A binder to the phosphocarrier protein HPr from Bacillota faces a mixed surface: exposed methionine and isoleucine side chains lie beside serines, an asparagine and lysines. Covering nonpolar groups is generally favorable, but polar groups stripped of water need new hydrogen-bond partners.

Target sequence: MVQKTVIIKAEAGIHARPASLLVQKATSFPCDLTLQKGEKSVNLKSIMGVMSLGIRQGDEVRVTANGNGEEEALETIIKMIEEMR

Starting nanobody (VHH): QVQLVESGGGLVQAGGSLRLSCAASGRTFGIAAVGWYRQAPGKQRELVAAIISSGSTFYGDFVKGRFTISRGNAKNTVYLQMNSLSVEDTAVYYCAAEVYGGPLRSSGPGNPVDYWGQGTQVTVSS

Structure prediction before any mutation:
Amino acid sequence: MVQKTVIIKAEAGIHARPASLLVQKATSFPCDLTLQKGEKSVNLKSIMGVMSLGIRQGDEVRVTANGNGEEEALETIIKMIEEMR
Amino acid sequence: QVQLVESGGGLVQAGGSLRLSCAASGRTFGIAAVGWYRQAPGKQRELVAAIISSGSTFYGDFVKGRFTISRGNAKNTVYLQMNSLSVEDTAVYYCAAEVYGGPLRSSGPGNPVDYWGQGTQVTVSS
């Protein structure tokens, strides 16, 4: 299990289009992927889950990857989040 | 545990309207989002619409303003009003729910959700 925290720089946060791209990439990995904001956590492979967090610019979020390919999955997802904007 | 029961599907002519209902029961306290997916023959399930706990809504691109998701006050019920239906809207429509801290259902590729309903058939004739 690996995890990393990132601050959202994207001005519009993680809205429908970037959320869809993030979820699409996440579903390509076999490991479990979790997105957390504060006390709320959701399956990163679920578009409804990701949208439910209402992530905005400046929010601190945690990505957790657990299972086969977890390190590659985490690196890829974090890079996508950091490149938003 | 959350149970989801869909209703309101059926046969409708192109240009017509249908309203789908999804009743949620069980442990509904931590529901993060409720929405609708659809699956046409030979295609993967795709998001139609969702409403999150704050009341905000979002829609798949193909909806193009034709459908409206809403939440009923009294019965943990979510509605999908479907207008201007075309043959390409023919599919099985599934209610789906995500819960906070819910089980991870990451068994391979796809668009996993915590809970699915059984589906309701919508058929649009020309």

All structures and binding effects here are computed by a prediction model, not measured in a laboratory. Numbering runs sequentially along each chain, without an antibody scheme.

Initially, binder residues A33, Y37, L47, A50 and E98 surround HPr's helical M48, while the binder's third variable loop, CDR3, reaches neighboring strand and loop residues. Each mutant is compared with the baseline, the best design so far, and only improvements are carried forward. Substitutions always refer to the binder.

## Mutant 1

A33I, F58M and Y100T together rank lower than the start. The original residues touch HPr's M48, M51 and K40/V42, respectively. The mutant has no reliable pose, so the loss cannot be traced to any one contact.

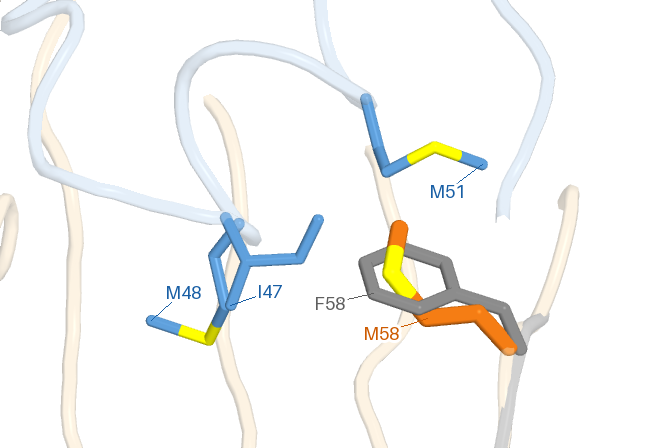
F58M overlaid on the baseline pose near HPr's I47, M48 and M51, with the old side chain gray, the new orange and target residues blue. These views use one predicted model apiece and draw its polar contacts as dashes; some don't hold up in repeat predictions, and the text doesn't count them.

## Mutant 2

With A32Y, S106R and N111D, computed binding goes down. Binder A32 and S106 only graze HPr, and N111 has no steady partner. These sparse contacts do not explain the decline, and the new arrangement is uncertain.

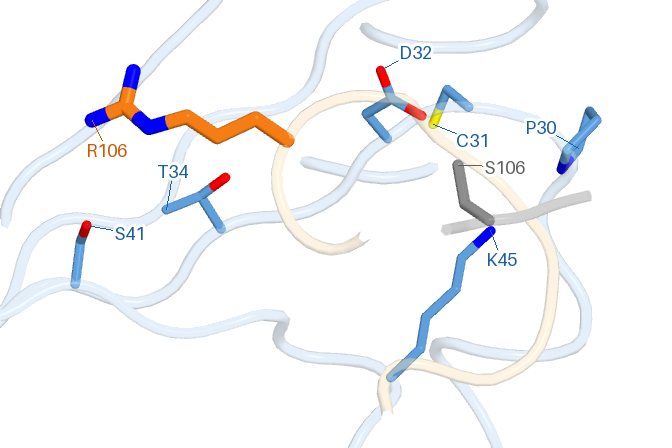
S106R overlaid on the baseline pose near HPr's D32 and K45.

## Mutant 3

F58M with P112S scores below the baseline. Two rings are removed, one from against HPr's M51 and one from against its K45. Lost packing or a looser CDR3 could be responsible, though no dependable complex emerges.

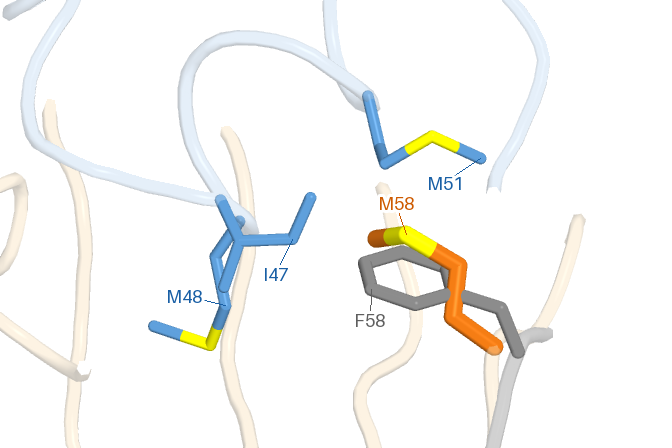
F58M on the baseline pose beside HPr's I47, M48 and M51.

## Mutant 4

The calculation disfavors A32Q, A96L, R105H and G110L as a set. All four original residues merely brush HPr. Three grow larger, so crowding is possible, but the mutant cannot be placed with confidence.

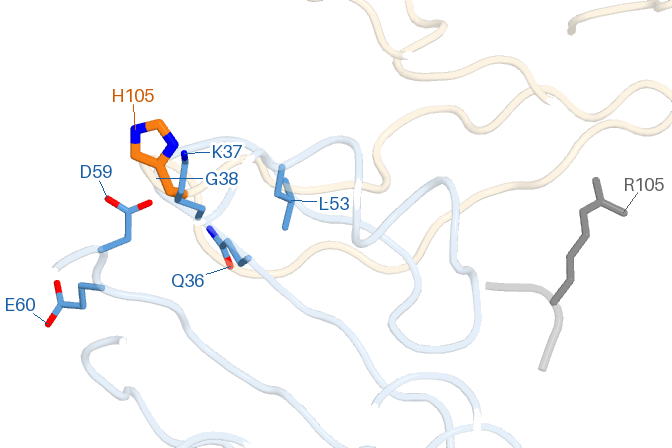
R105H on the baseline pose, with HPr's K37, D59 and E60.

## Mutant 5

A50V with E98V ranks higher and becomes the baseline. Both positions touch HPr's M48 before and after. Position 98 gives up a hydrogen bond to target S46 and packing on S46 and G49, while binder P112 gains contact with S46. Binder L47 loses touch with target M48, and Y100 with target V42.

Valines plausibly make a better nonpolar socket for methionine and avoid burying a charge, although neither is tested alone.

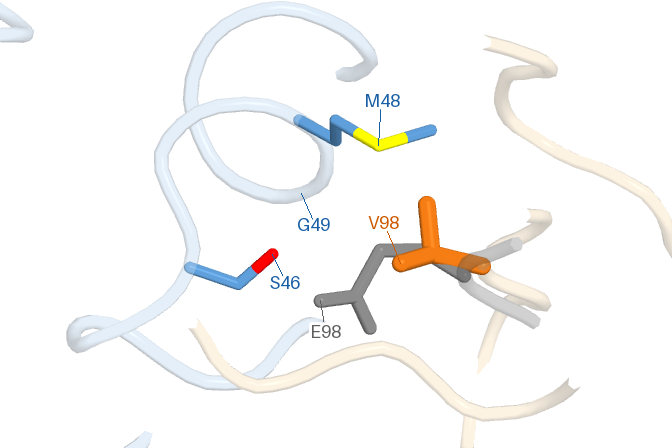
E98V beside HPr's S46, M48 and G49.

## Mutant 6

A32Y, V98E and L104G give a far poorer predicted binder, with no trustworthy pose. Glutamate returns to a position facing HPr's M48, and the leucine lying against its D32 and N43 disappears. A penalty for charge beside methionine would fit mutant 5.

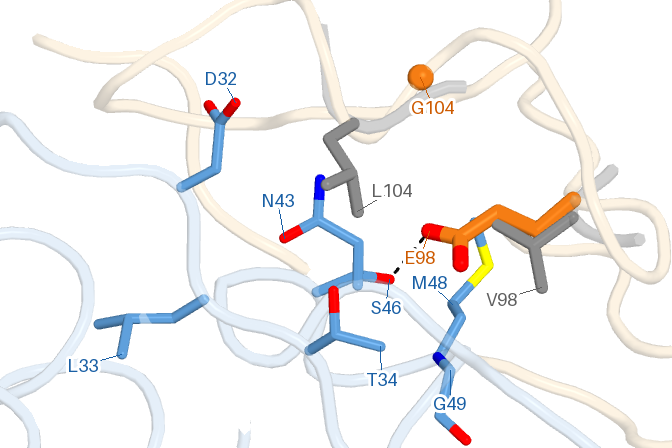
V98E and L104G with HPr's D32, N43 and M48.

## Mutant 7

V50W plus Y100R scores far below the baseline. Binder V50 already touches HPr's M48, so tryptophan may overfill that space, while arginine could repel target K40, against which the tyrosine rests. Neither inference has a reliable structure to confirm it.

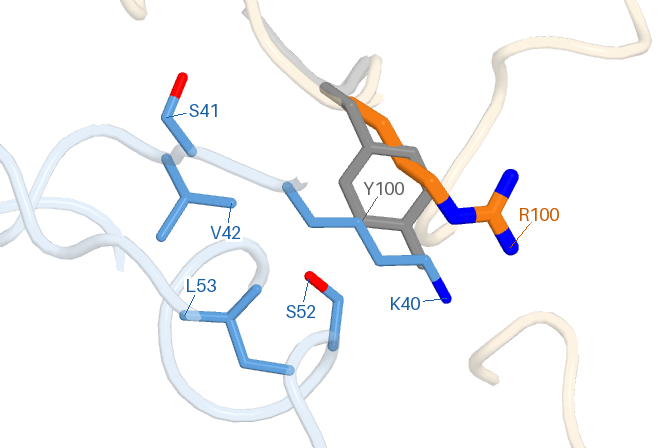
Y100R overlaid on the baseline pose near HPr's K40 and V42.

## Mutant 8

F58M, V98T and Y100H rank lower. Binder M58 keeps contact with HPr's A16 and M51 and adds S20 and I47; T98 and H100 retain target M48 and K40, respectively. Binder D61 gains a salt bridge to target R17, but G101 loses its backbone hydrogen bond to target S41.

Added contacts need not improve a prediction. The lost bond, or threonine's hydroxyl beside methionine, may outweigh them.

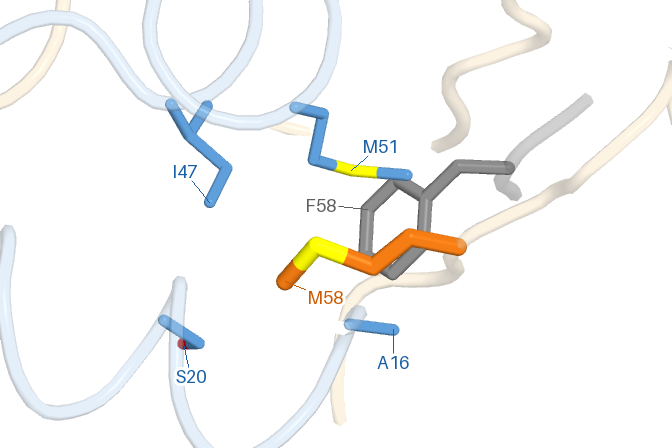
F58M among HPr's A16, S20, I47 and M51.

## Mutant 9

After A33F, Y100D and L104H, computed binding goes down sharply, and the pose is unresolved. Phenylalanine may be too large where alanine skims HPr's M48 and S52. Aspartate could in principle pair with target K40, but the combination shows no net benefit.

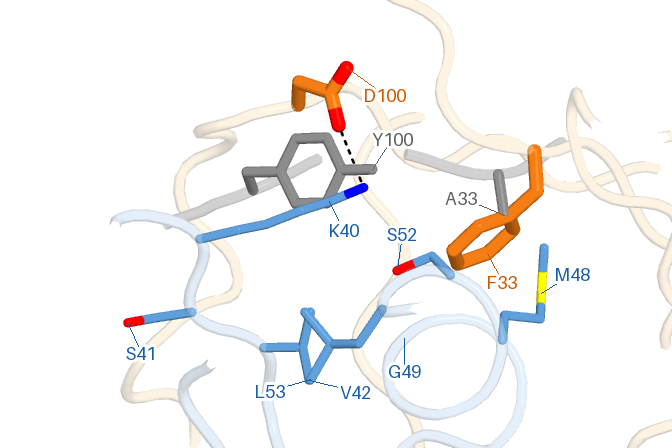
A33F and Y100D with HPr's K40, M48 and S52.

## Mutant 10

G35L, L104N and P112G are strongly disfavored, yielding no credible complex. Baseline P112 lies against HPr's K45 and S46 and makes a backbone hydrogen bond to S46. Glycine may loosen that segment, while leucine at 35 may crowd target M48.

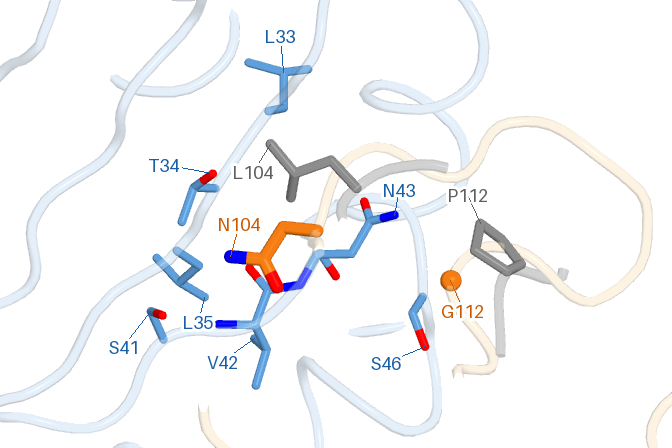
L104N and P112G on the baseline pose near HPr's N43 and S46.

## Mutant 11

V50W, V98W, L104Q and N111D rank far lower. Both valines contacting HPr's M48 become tryptophans, probably too bulky for the socket. With the placement uncertain, little can be learned about the other two substitutions.

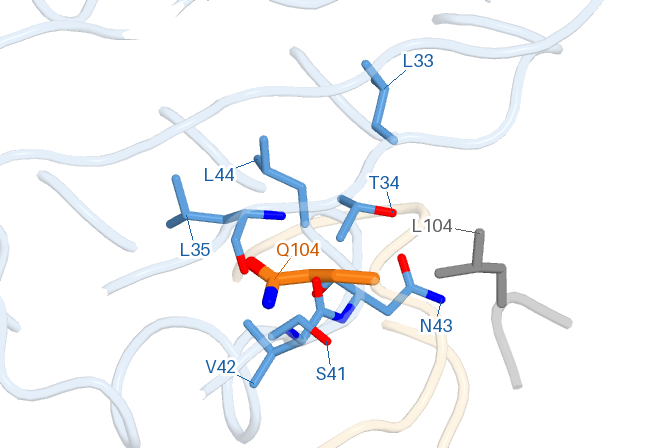
L104Q on the baseline pose near HPr's T34 and N43.

## Mutant 12

V99H, L104Y and V113W make a much poorer predicted binder. The valines lightly touch HPr's S41 and M48, respectively, and the leucine meets its D32 and N43. Three aromatic rings may distort CDR3, though the model settles on no clear pose.

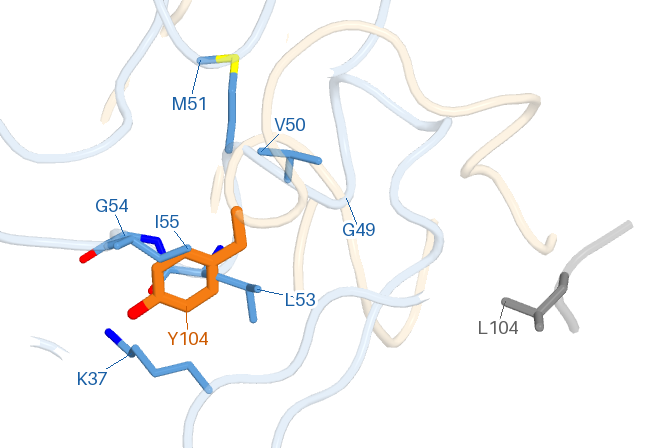
L104Y on the baseline pose, with HPr's K37, M51 and L53.

## Mutant 13

With A97G, L104G and N111I, computed binding goes up, and all three carry forward. Position 97 still grazes HPr's M48, while 111 loses its faint contact with target K45. G104 gives up leucine's packing and only brushes target N43, but neighboring P103 gains a backbone hydrogen bond to N43.

Glycine may let the loop settle differently. L104G also appears in mutant 6, so its companions evidently matter.

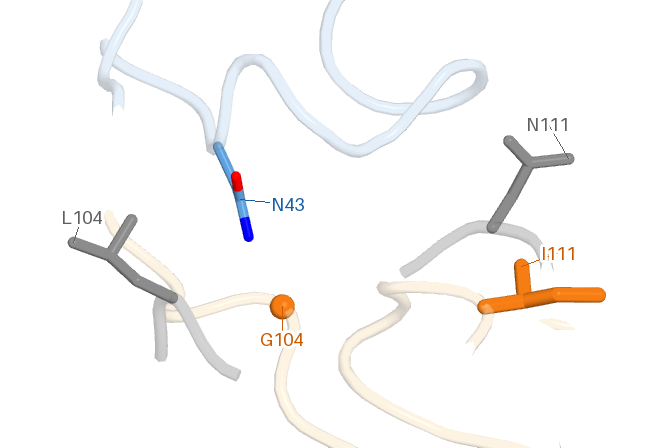
L104G and N111I with HPr's N43, the previous binder overlaid on the new pose.

## Mutant 14

F58V, V98Y and G101T score far below the new baseline. V58 retains HPr's A16 and M51. Y98 extends beyond target M48 to V42, S46 and G49 and hydrogen-bonds to the N43 backbone, while T101 lacks glycine's bond to target S41.

The pose shifts: binder Y37 and I111 gain contacts, but Y100, P103 and P112 lose theirs with target K40, N43 and K45, respectively. The tyrosine may fit only by displacing its surroundings.

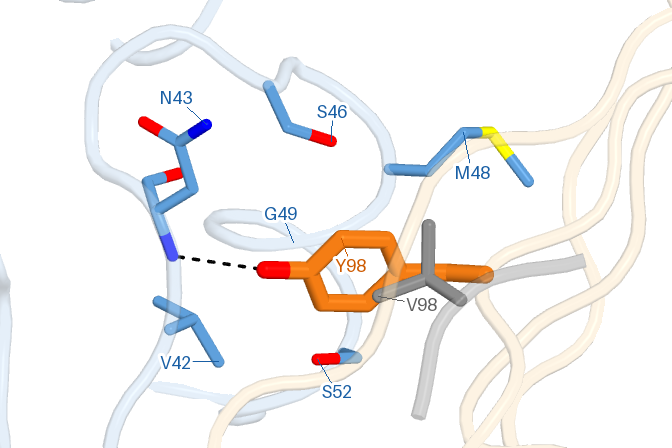
V98Y among HPr's V42, N43, S46, M48 and G49.

## Mutant 15

The calculation favors G97A, Y100K, G104Q and G108N, which together form the next baseline. Where glycine hardly reaches HPr, Q104 lies against its N43 and S46 and forms hydrogen bonds with N43 involving each partner's backbone. Binder V98 adds contact with target G49.

The restored A97 still skims target M48, and neither K100 nor N108 has a steady partner. Packing on target K40 is lost, as are the hydrogen bonds from binder G101 and P103. Glutamine's amide, both donor and acceptor, plausibly compensates, although it is not isolated here and does not rescue mutant 11.

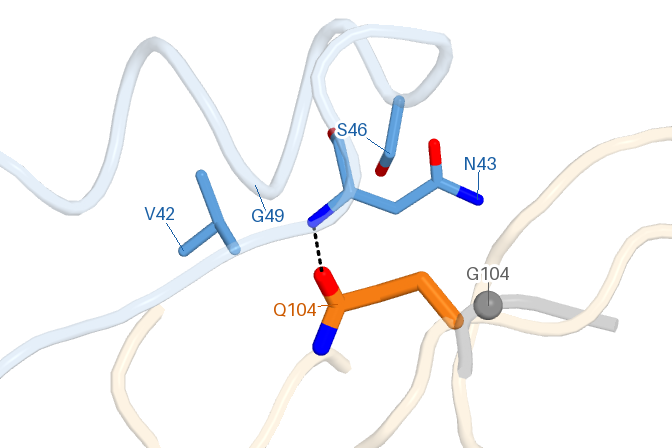
G104Q beside HPr's N43 and S46.

## Mutant 16

A32T, A97I and Q104R rank far lower, without a convincing pose. Arginine lacks glutamine's side-chain acceptor and may not reproduce its bonding to HPr's N43. Branched replacements for the alanines near target S52 and M48 could also interfere.

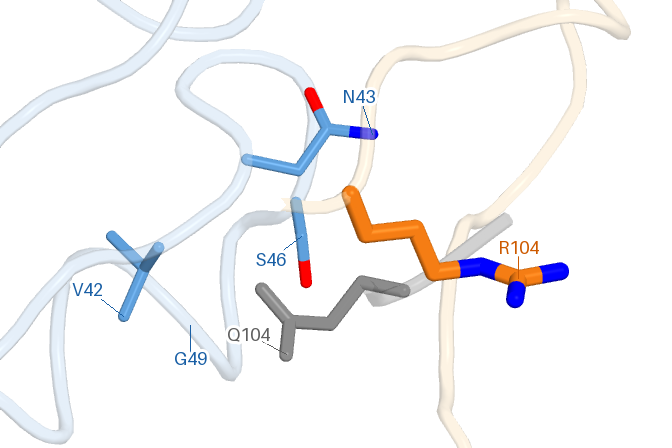
Q104R on the baseline pose near HPr's N43 and S46.

## Mutant 17

V34M, V50A and P112A send computed binding steeply down. Position 34 still grazes HPr's M48, and A50 still rests against it. A112 keeps the backbone bond to target S46 but loses proline's packing on K45 and S46. That loss and a looser socket may contribute, though the contact changes are modest for so large a drop.

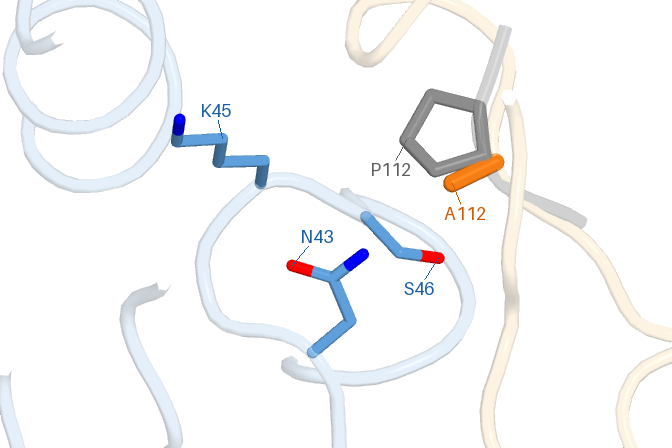
P112A beside HPr's N43, K45 and S46.

## Mutant 18

I52F, A96I, A97V and V98F are heavily disfavored. Baseline I52 contacts HPr's M51 and S52, while A96 and V98 border its M48. Every substitution adds bulk, suggesting overpacking, but the resulting geometry is uncertain.

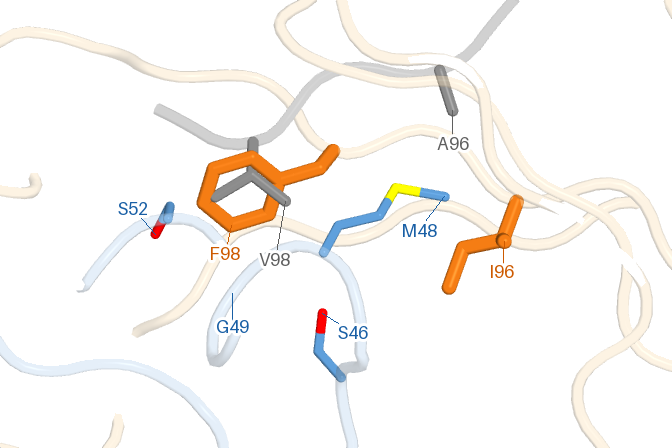
V98F and A96I with HPr's S46, M48, G49 and S52.

## What HPr asks of a binder

Mutant 15 is the best overall, ranking far above the start with a confidently predicted interface. It carries A50V, E98V, Y100K, L104Q, G108N and N111I.

Final sequence: QVQLVESGGGLVQAGGSLRLSCAASGRTFGIAAVGWYRQAPGKQRELVAVIISSGSTFYGDFVKGRFTISRGNAKNTVYLQMNSLSVEDTAVYYCAAVVKGGPQRSSNPGIPVDYWGQGTQVTVSS

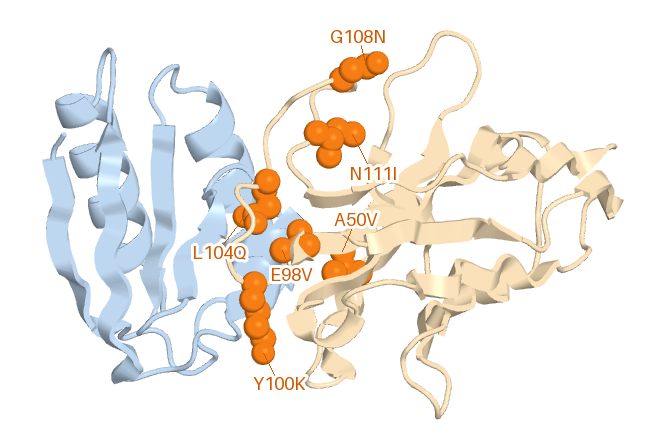
The final complex, with HPr pale blue, the binder pale orange and side chains differing from the start as orange spheres.

The predictions favor a snug nonpolar socket for HPr's M48, built from binder A33, Y37, V50, A96 and V98. Alongside it, hydrophobic L47, I52 and F58 cover target I47, M51, S52 and A16. At the polar edge, the favored design places glutamine at 104 to hydrogen-bond with target N43, and proline at 112 against target K45 and S46. Side-chain contact from position 100 appears dispensable.

The calculations disfavor combinations that put charge or polarity at binder position 98, bring bulky residues into the socket, or replace F58 or P112. Because every mutant changes several residues, these preferences are inferences: enclose the methionine without crowding it, and give the neighboring polar groups hydrogen-bond partners.